# Substitutions in a nanobody directed at an archaeal four helix bundle protein

The target is a four helix bundle protein from Archaea: MNENYKIKVAENFMNFMYTLTERVQKRYSQTCAEITESEKLGVPKNLGLLEKKTHQIETLVFLNKSLNKLNKCILGY

The starting nanobody, numbered sequentially like the target, is: QVQLVESGGGSVQAGGSLRLSCAASGNISSVDAYGWFRQGPGKEREGVASIFTFVGFTYYTDSVKGRFTISQDNAKNTIYLQMNSLKPEDTAMYFCAGDGGVDDDGDPFGNYDYWGRGTQVTVSS

The predicted pose of the binder on its target:
């Protein structure tokens, strides 16, 4: 597999990863807003919403580290 | 190797503000997240705030959310923690930390590789 093809595959995957990151960040913001609104209204804690927030945080940390690895591969470090 | 040097600590009355700075140097291109941690008297070290460089995500522990802001100035390679509405409970040694991005368990406050010496923050009643 030639070097130009490998670089294109890595860049396409990085673009995909950035797209996923943007979607998860939007969903995280929405989840945080729902939690804040529930707190303002005095609604009992929603454990499902808190678990969703936790999963979204874990996903963002994973995506950040994955993008770091891909960036190092493309830059040859 | 990454070096982290904190500054801006001091004493302040409750309700006051402080801004901590962390100067980063060395192989900083390998760092994918910066964090502020603190250790109060007789307590374990806890995460306060983190900023993730590739996705731009910031995360705060619940006790400081809305009062503290983490930020980064890439031109100066400096990470800040703006602390507003300070409480006596915020009294601690504050540490700047950097994550090298090798291991990941999804914890925004886990597995940081590089640590500063810390700067003391004291909040009096």
């Amino acid at each position: 597999m030639n070097e130009n093809y490998k670089i294109k595959v890595a860049e396409n995957f990085m673009n995909f990863m950035y797209t996923l990151t943007e979607r998860v960040q939007k969903r995280y913001s929405q989840t945080c807003a729902e939690i804040t609104e529930s707190e303002k209204l005095g609604v009992p804690k929603n454990l499902g919403l808190l678990e969703k927030k936790t999963h979204q945080i874990e996903t963002l940390v994973f995506l950040n580290k994955s993008l770091n690895k891909l960036n190092k591969c493309i830059l040859g470090y | 190797q990454v070096q982290l040097v904190e500054s801006g600590g001091g004493s302040v009355q409750a309700g006051g503000s402080l801004r901590l700075s962390c100067a980063a140097s060395g192989n900083i291109s390998s760092v994918d997240a910066y964090g502020w941690f603190r250790q109060g008297p007789g307590k374990e070290r806890e995460g306060v705030a983190s900023i993730f460089t590739f996705v731009g995500f910031t995360y705060y522990t619940d006790s400081v959310k809305g009062r503290f802001t983490i930020s980064q100035d890439n031109a100066k390679n400096t990470i800040y923690l703006q602390m507003n509405s300070l409480k006596p409970e915020d009294t601690a040694m504050y540490f700047c930390a950097g994550d090298g991005g090798v291991d990941d368990d999804g914890d925004p406050f886990g597995n940081y590789d590089y640590w500063g010496r810390g700067t003391q923050v004291t909040v009096s009643s």

All structures and binding changes described here are computed predictions, not experimental observations.

Trial 1. D32→G, G56→D and F57→H in the binder likely make it far poorer than the template, the best design so far and here the starting sequence. Binder D32 forms a salt bridge with target K65, while F57 rests against target Y28, I57 and L60. The variant cannot be placed reliably. Losing a charge pair and a hydrophobic contact together could explain this, but the changes cannot be judged separately.

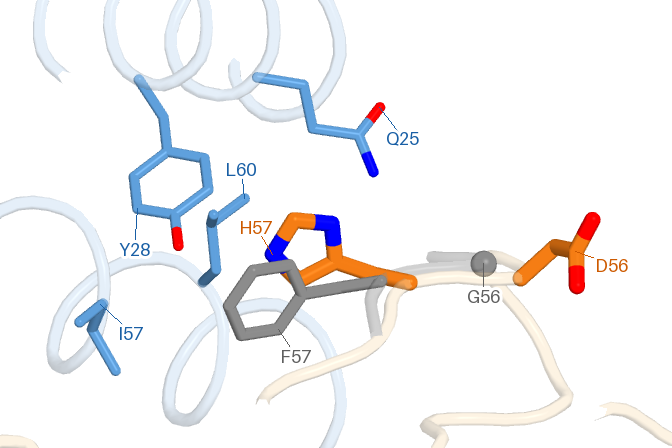
F57→H and G56→D, laid onto the template's pose near target Q25, Y28, I57 and L60, with old side chains gray, new ones orange and target residues blue. Throughout, dashed lines are the polar contacts of just the one model drawn; a bond that most other predictions lack is treated as absent in the text.

Trial 2. Upon F54→P, the complex is predicted to form less readily. In the template, this CDR2 phenylalanine lies against target L67, N68 and N71 and makes a backbone hydrogen bond with target N64. Proline removes the aromatic ring and constrains the backbone, either of which might matter, although the variant's binding mode is uncertain.

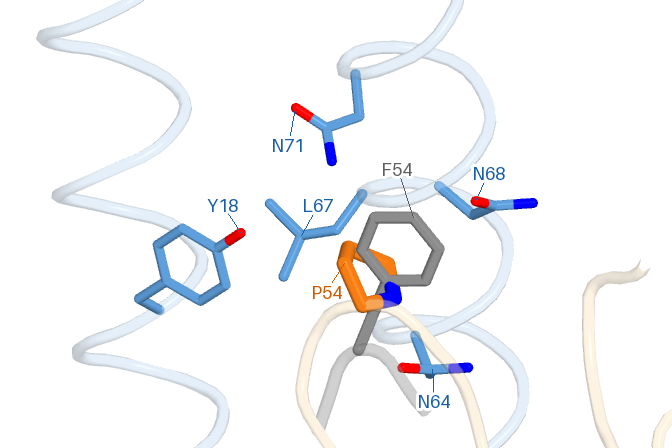
F54→P with target Y18, N64, L67, N68 and N71.

Trial 3. G56→L registers as probably tighter than the template. Like the glycine, the leucine only grazes target Q25, but neighbouring binder V55 gains a contact with target L63. Any benefit may therefore be indirect, through a small adjustment of CDR2. The variant becomes the template.

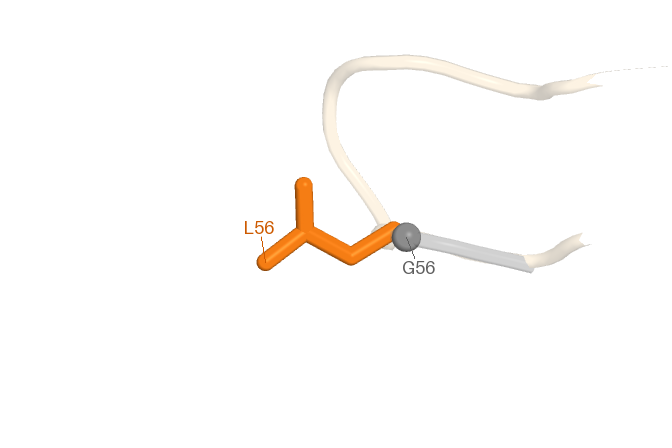
G56→L, with no target residue near enough to be drawn.

Trial 4. Against the target, the variant with S30→W, D32→W and F57→V is predicted to perform far worse than the template. In CDR1, S30 skirts target N68 and K72, and D32 bonds with target N64, K65 and N68. No dependable arrangement emerges for the variant. Two tryptophans may crowd this polar surface, while valine may be too short to cover the patch beneath binder F57.

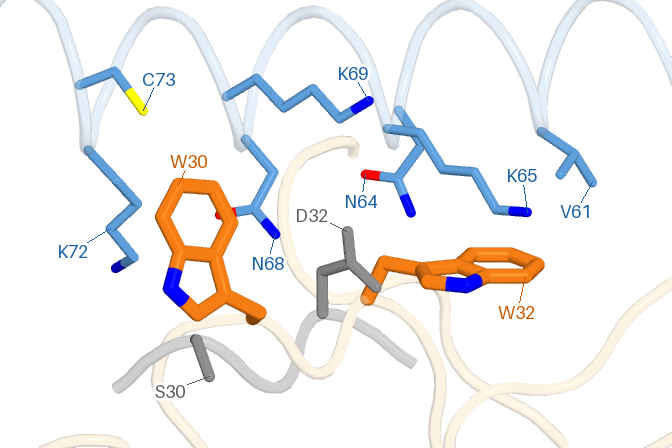
D32→W and S30→W with target residues including N64, K65, N68 and K72.

Trial 5. Predicted affinity with F54→A, F57→Y and G106→Q is severely compromised. Alanine removes the ring that meets target L67, N68 and N71, and tyrosine adds a hydroxyl near the largely nonpolar target Y28, I57 and L60. G106 in CDR3 originally just brushes target T54, I57 and E58. The new contacts are uncertain, and no single change can be blamed.

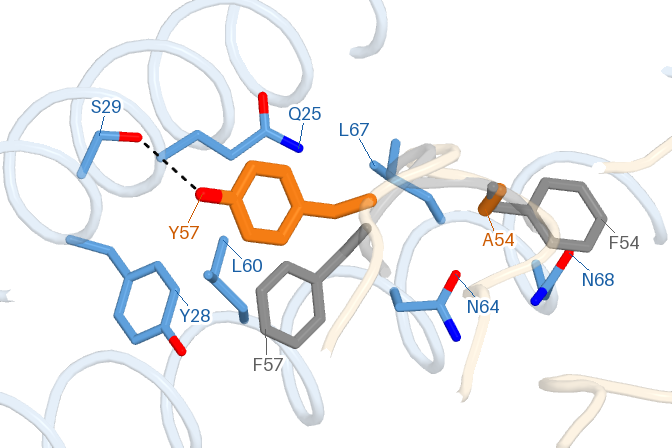
F54→A and F57→Y with target residues including Y28, L60, L67 and N68.

Trial 6. Given F54→Y, V55→S and N111→D, the variant is expected to fall far short of the template in binding. Binder V55 nestles against target T21, L63 and N64, F54 covers the adjoining surface around target L67, and N111 has no stable partner. Replacing a nonpolar contact with a small polar serine is a plausible cost, but the variant's position is too uncertain to confirm it.

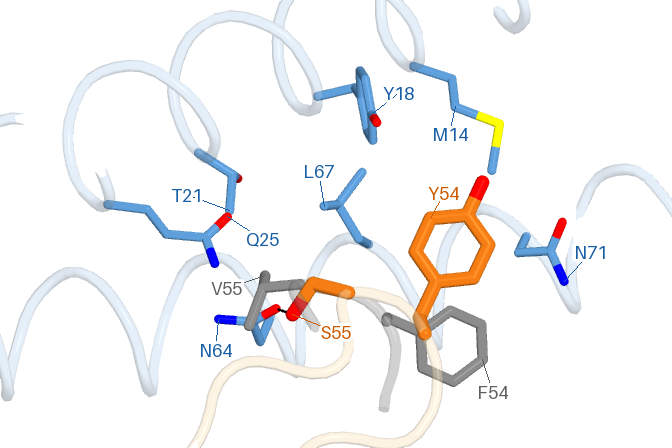
F54→Y and V55→S with target residues including Y18, T21, N64 and L67.

Trial 7. F52→Q in CDR2 likely gives a far poorer binder than the template. Glutamine retains the phenylalanine's contacts with target V61 and N64 and adds a hydrogen bond to N64. Nearby, binder F54 reaches target Y18, while V55 loses target L63. In this setting, the new polar bond apparently fails to repay the loss of the ring and the altered packing.

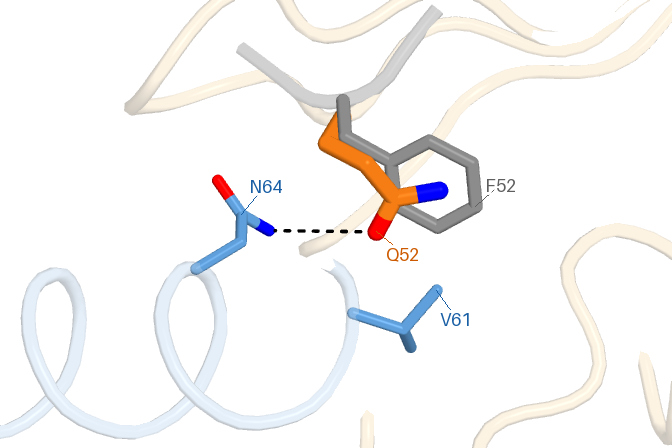
F52→Q with target V61 and N64.

Trial 8. Upon F52→Q, F54→P and G106→L, the modelled complex forms more readily. Binder L106 lies against target E58, V61 and F62, where glycine offered little. Q52 keeps target V61 and N64, and P54 meets target Y18 in place of L67, N68 and N71. Binder T53 gains a backbone hydrogen bond to target N68 and D104 a salt bridge to target K69, although V55 loses target L63. Since the first two changes were each unfavorable alone, the leucine may compensate or the three may cooperate. All three enter the template.

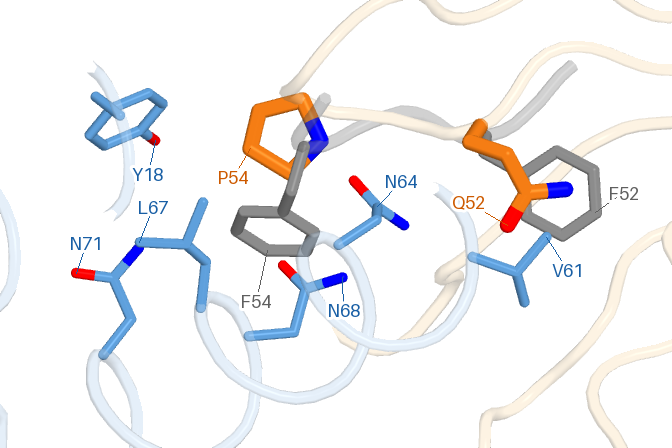
F54→P and F52→Q with target Y18, V61, N64, L67, N68 and N71.

Trial 9. P54→Y registers as probably indistinguishable from the template. Tyrosine leaves target Y18 to lie along N64, L67, N68 and N71, hydrogen bonding with the asparagines. The salt bridge from binder D32 to target K65 gives way to one from D103, and binder Q52 and T53 also lose contacts. Gains and losses seem to cancel, and P54 is retained.

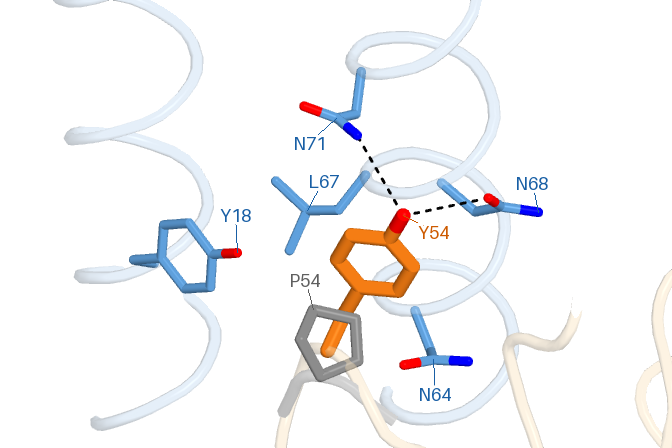
P54→Y with target Y18, N64, L67, N68 and N71.

Trial 10. Against the target, the variant with P54→S, V55→L and D99→E is computed to perform worse than the template. Binder S54 exchanges target Y18 for hydrogen bonds to N64 and N68. L55 extends to target L60, L63 and L67 but loses the backbone bond to target Q25, while E99 preserves the salt bridge with target K65. The broader packing does not translate into a gain, and the contacts leave the cause unclear.

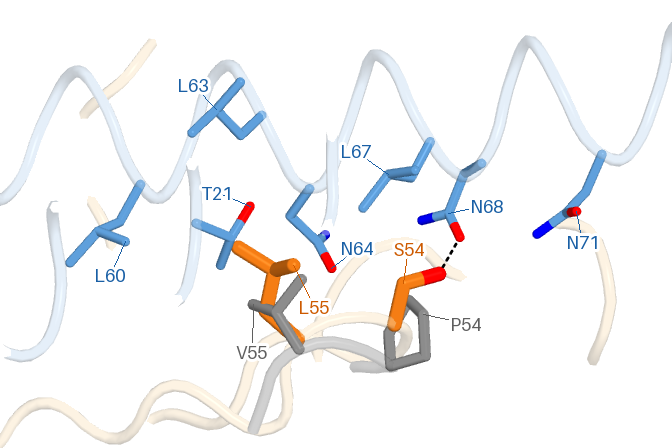
V55→L and P54→S with target residues including T21, L60, L63, N64 and N68.

Trial 11. Modelled affinity with L56→F, F57→Y and D104→G is severely compromised. Binder L56 has only a glancing contact with target Q25, but F57 occupies the target's Y28, I57 and L60 patch, and D104 pairs with target K69. The variant finds no convincing placement. A hydroxyl on a nonpolar surface and the removal of a charge pair could both contribute.

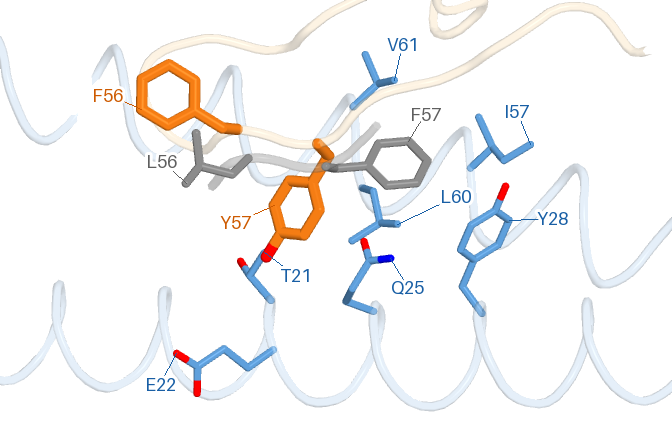
F57→Y and L56→F with target residues including Q25, Y28, I57 and L60.

Trial 12. Given P108→G, the variant is expected to bind far less well than the template. This CDR3 proline sits on target I57, and without it the complex cannot be modelled with confidence. Glycine removes the nonpolar ring and frees the backbone, so the proline may serve both as a contact and as a brace for the loop.

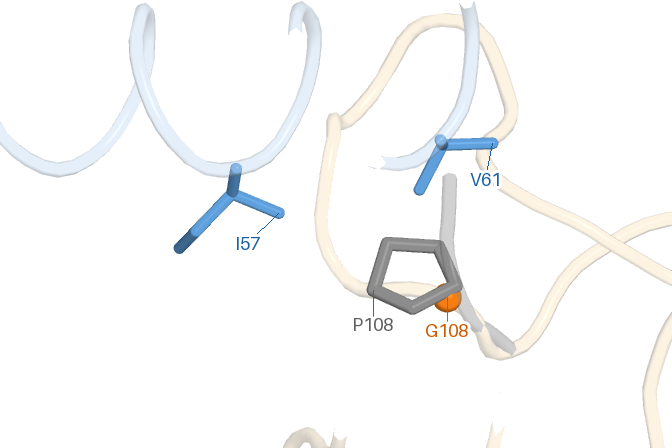
P108→G, laid onto the template's pose, with target I57 and V61.

Trial 13. The combination of I28→T, L56→G and T58→Q registers as probably tighter than the template. Binder positions 28 and 58 make no lasting target contact before or after, and position 56 gives up its faint touch on target Q25. The contacts do not explain the gain, though the leucine adopted in trial 3 is evidently dispensable in this combination. All three changes are carried forward.

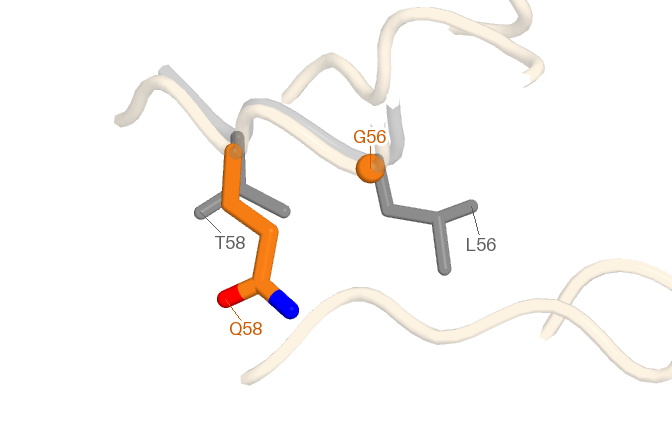
L56→G and T58→Q, with no target residue near enough to be drawn.

Trial 14. Against the target, the variant with S29→A, F57→L and D105→G is predicted to perform far worse than the template. Binder position 29 stays out of steady contact, and position 105 remains marginal to target V61 and K65. L57 keeps target Y28 and L60 but loses I57, and binder Q52 loses the hydrogen bond it makes to target N64 in the current template. Incomplete coverage by leucine is a reasonable suspect, though it is not isolated here.

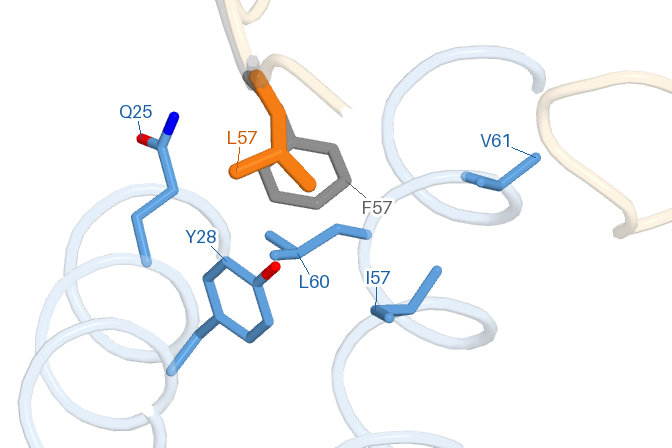
F57→L with target Q25, Y28, I57, L60 and V61.

Trial 15. Computed affinity with P54→L, V55→A and D104→G is compromised. Binder L54 trades target Y18 for N64, L67 and N68, the smaller A55 loses target T21 and Q25, and G104 cannot pair with target K69. Binder T53 also loses its backbone bonds to target N64 and N68, and L106 parts from target V61. The cost may thus be spread across CDR2 and CDR3.

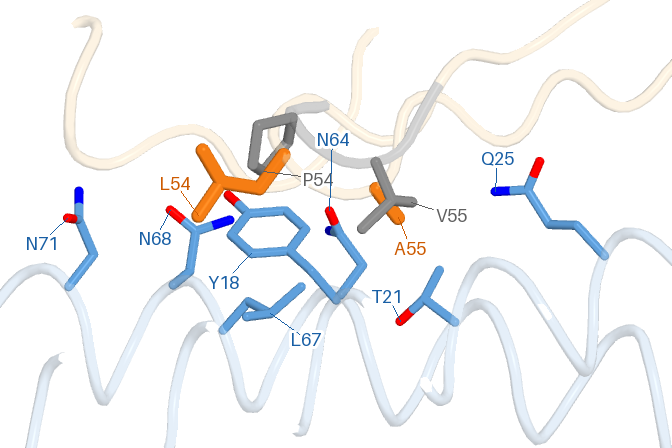
V55→A and P54→L with target residues including Y18, T21, Q25, N64 and L67.

Trial 16. Given Q52→F, the variant is expected to fall short of the template in binding. The restored phenylalanine still contacts target V61 and N64 but cannot make the glutamine's hydrogen bond to N64, and a new backbone bond from binder D103 to target K65 apparently does not compensate. Trial 7 favored the opposite residue, which suggests that the preference depends on the surrounding binder residues, perhaps P54 and L106.

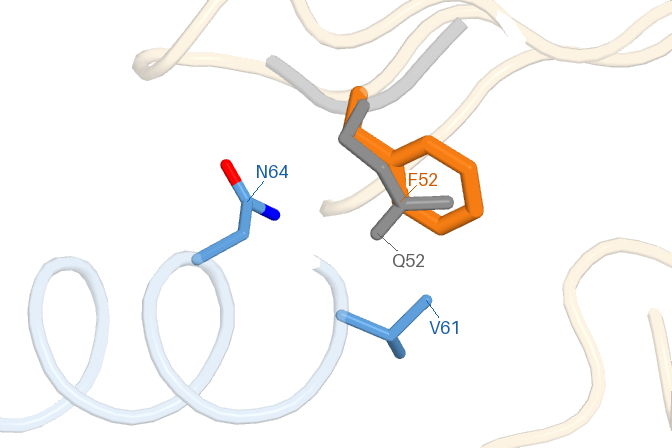
Q52→F with target V61 and N64.

Trial 17. F57→M in the binder likely makes it far poorer than the template. Methionine touches target Q25, Y28 and L60 but misses I57. Elsewhere in CDR2, Q52 loses target V61 and its hydrogen bond to N64, and P54 loses target Y18. New contacts from binder D32 and P108 do not appear to offset this. The rigid phenyl ring may both cover its patch and position the loop in a way a flexible chain cannot.

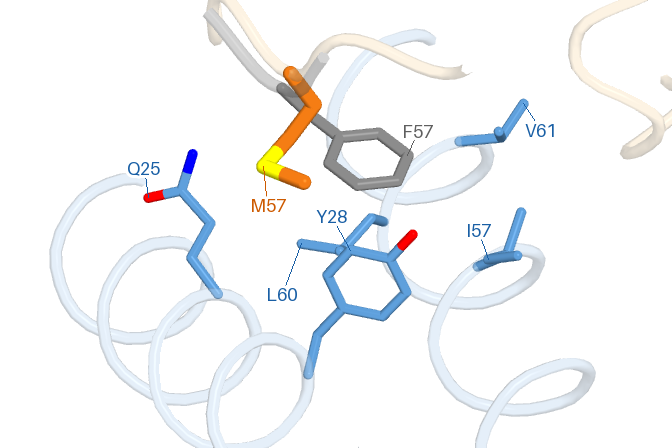
F57→M with target Q25, Y28, I57, L60 and V61.

Trial 18. Upon T53→E, the complex is predicted to form far less readily. Binder position 53 keeps its backbone hydrogen bonds to target N64 and N68, but adjacent Q52 loses its packing against target V61 and its hydrogen bond to N64. The longer, charged side chain may disturb the shape of CDR2, although the contacts only partly account for so large an effect.

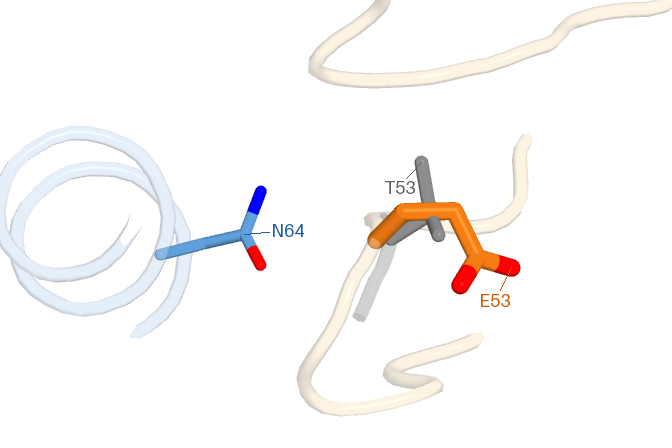
T53→E with target N64.

The best design overall is the template established in trial 13, which is predicted to bind far better than the starting nanobody. It carries I28→T, F52→Q, F54→P, T58→Q and G106→L, with position 56 back at glycine.

Its sequence is: QVQLVESGGGSVQAGGSLRLSCAASGNTSSVDAYGWFRQGPGKEREGVASIQTPVGFQYYTDSVKGRFTISQDNAKNTIYLQMNSLKPEDTAMYFCAGDGGVDDDLDPFGNYDYWGRGTQVTVSS

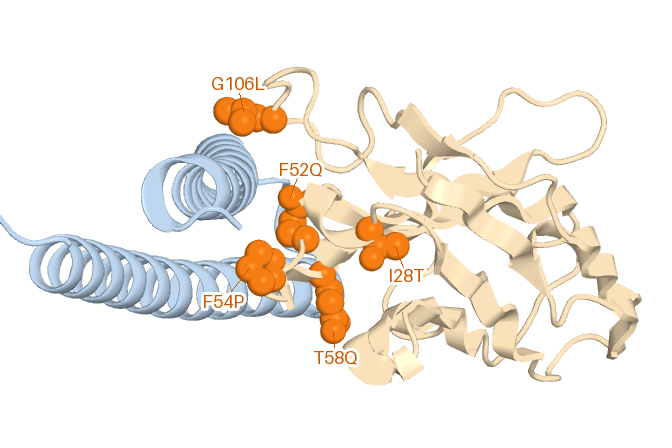
The final complex, with the target pale blue, the binder pale orange and side chains that differ from the start as orange spheres.

The predictions favor a binder that covers the target's nonpolar helical surface while bonding to the polar residues beside it. In CDR2, they favor phenylalanine at position 57, spanning target Y28, I57 and L60, and a compact valine at 55, against target T21 and N64. In CDR3, they favor proline at 108, on target I57, and a leucine at 106 that reaches target E58, V61 and F62. That leucine is supported as part of a set with Q52 and P54, in which tyrosine serves about equally well at 54. On the polar side, binder T53 makes backbone bonds to target N64 and N68, acidic D32 and D99 pair with target K65, and D104 pairs with target K69, although these acids are never changed alone.

The predictions disfavor replacing binder F57, as every variant that does so fares far worse, including the single change to methionine. They also disfavor glycine at 108 and glutamate at 53. An added hydrogen bond or wider contact does not by itself improve predicted binding, and the residues at binder positions 52 and 54 are best chosen together with their surroundings.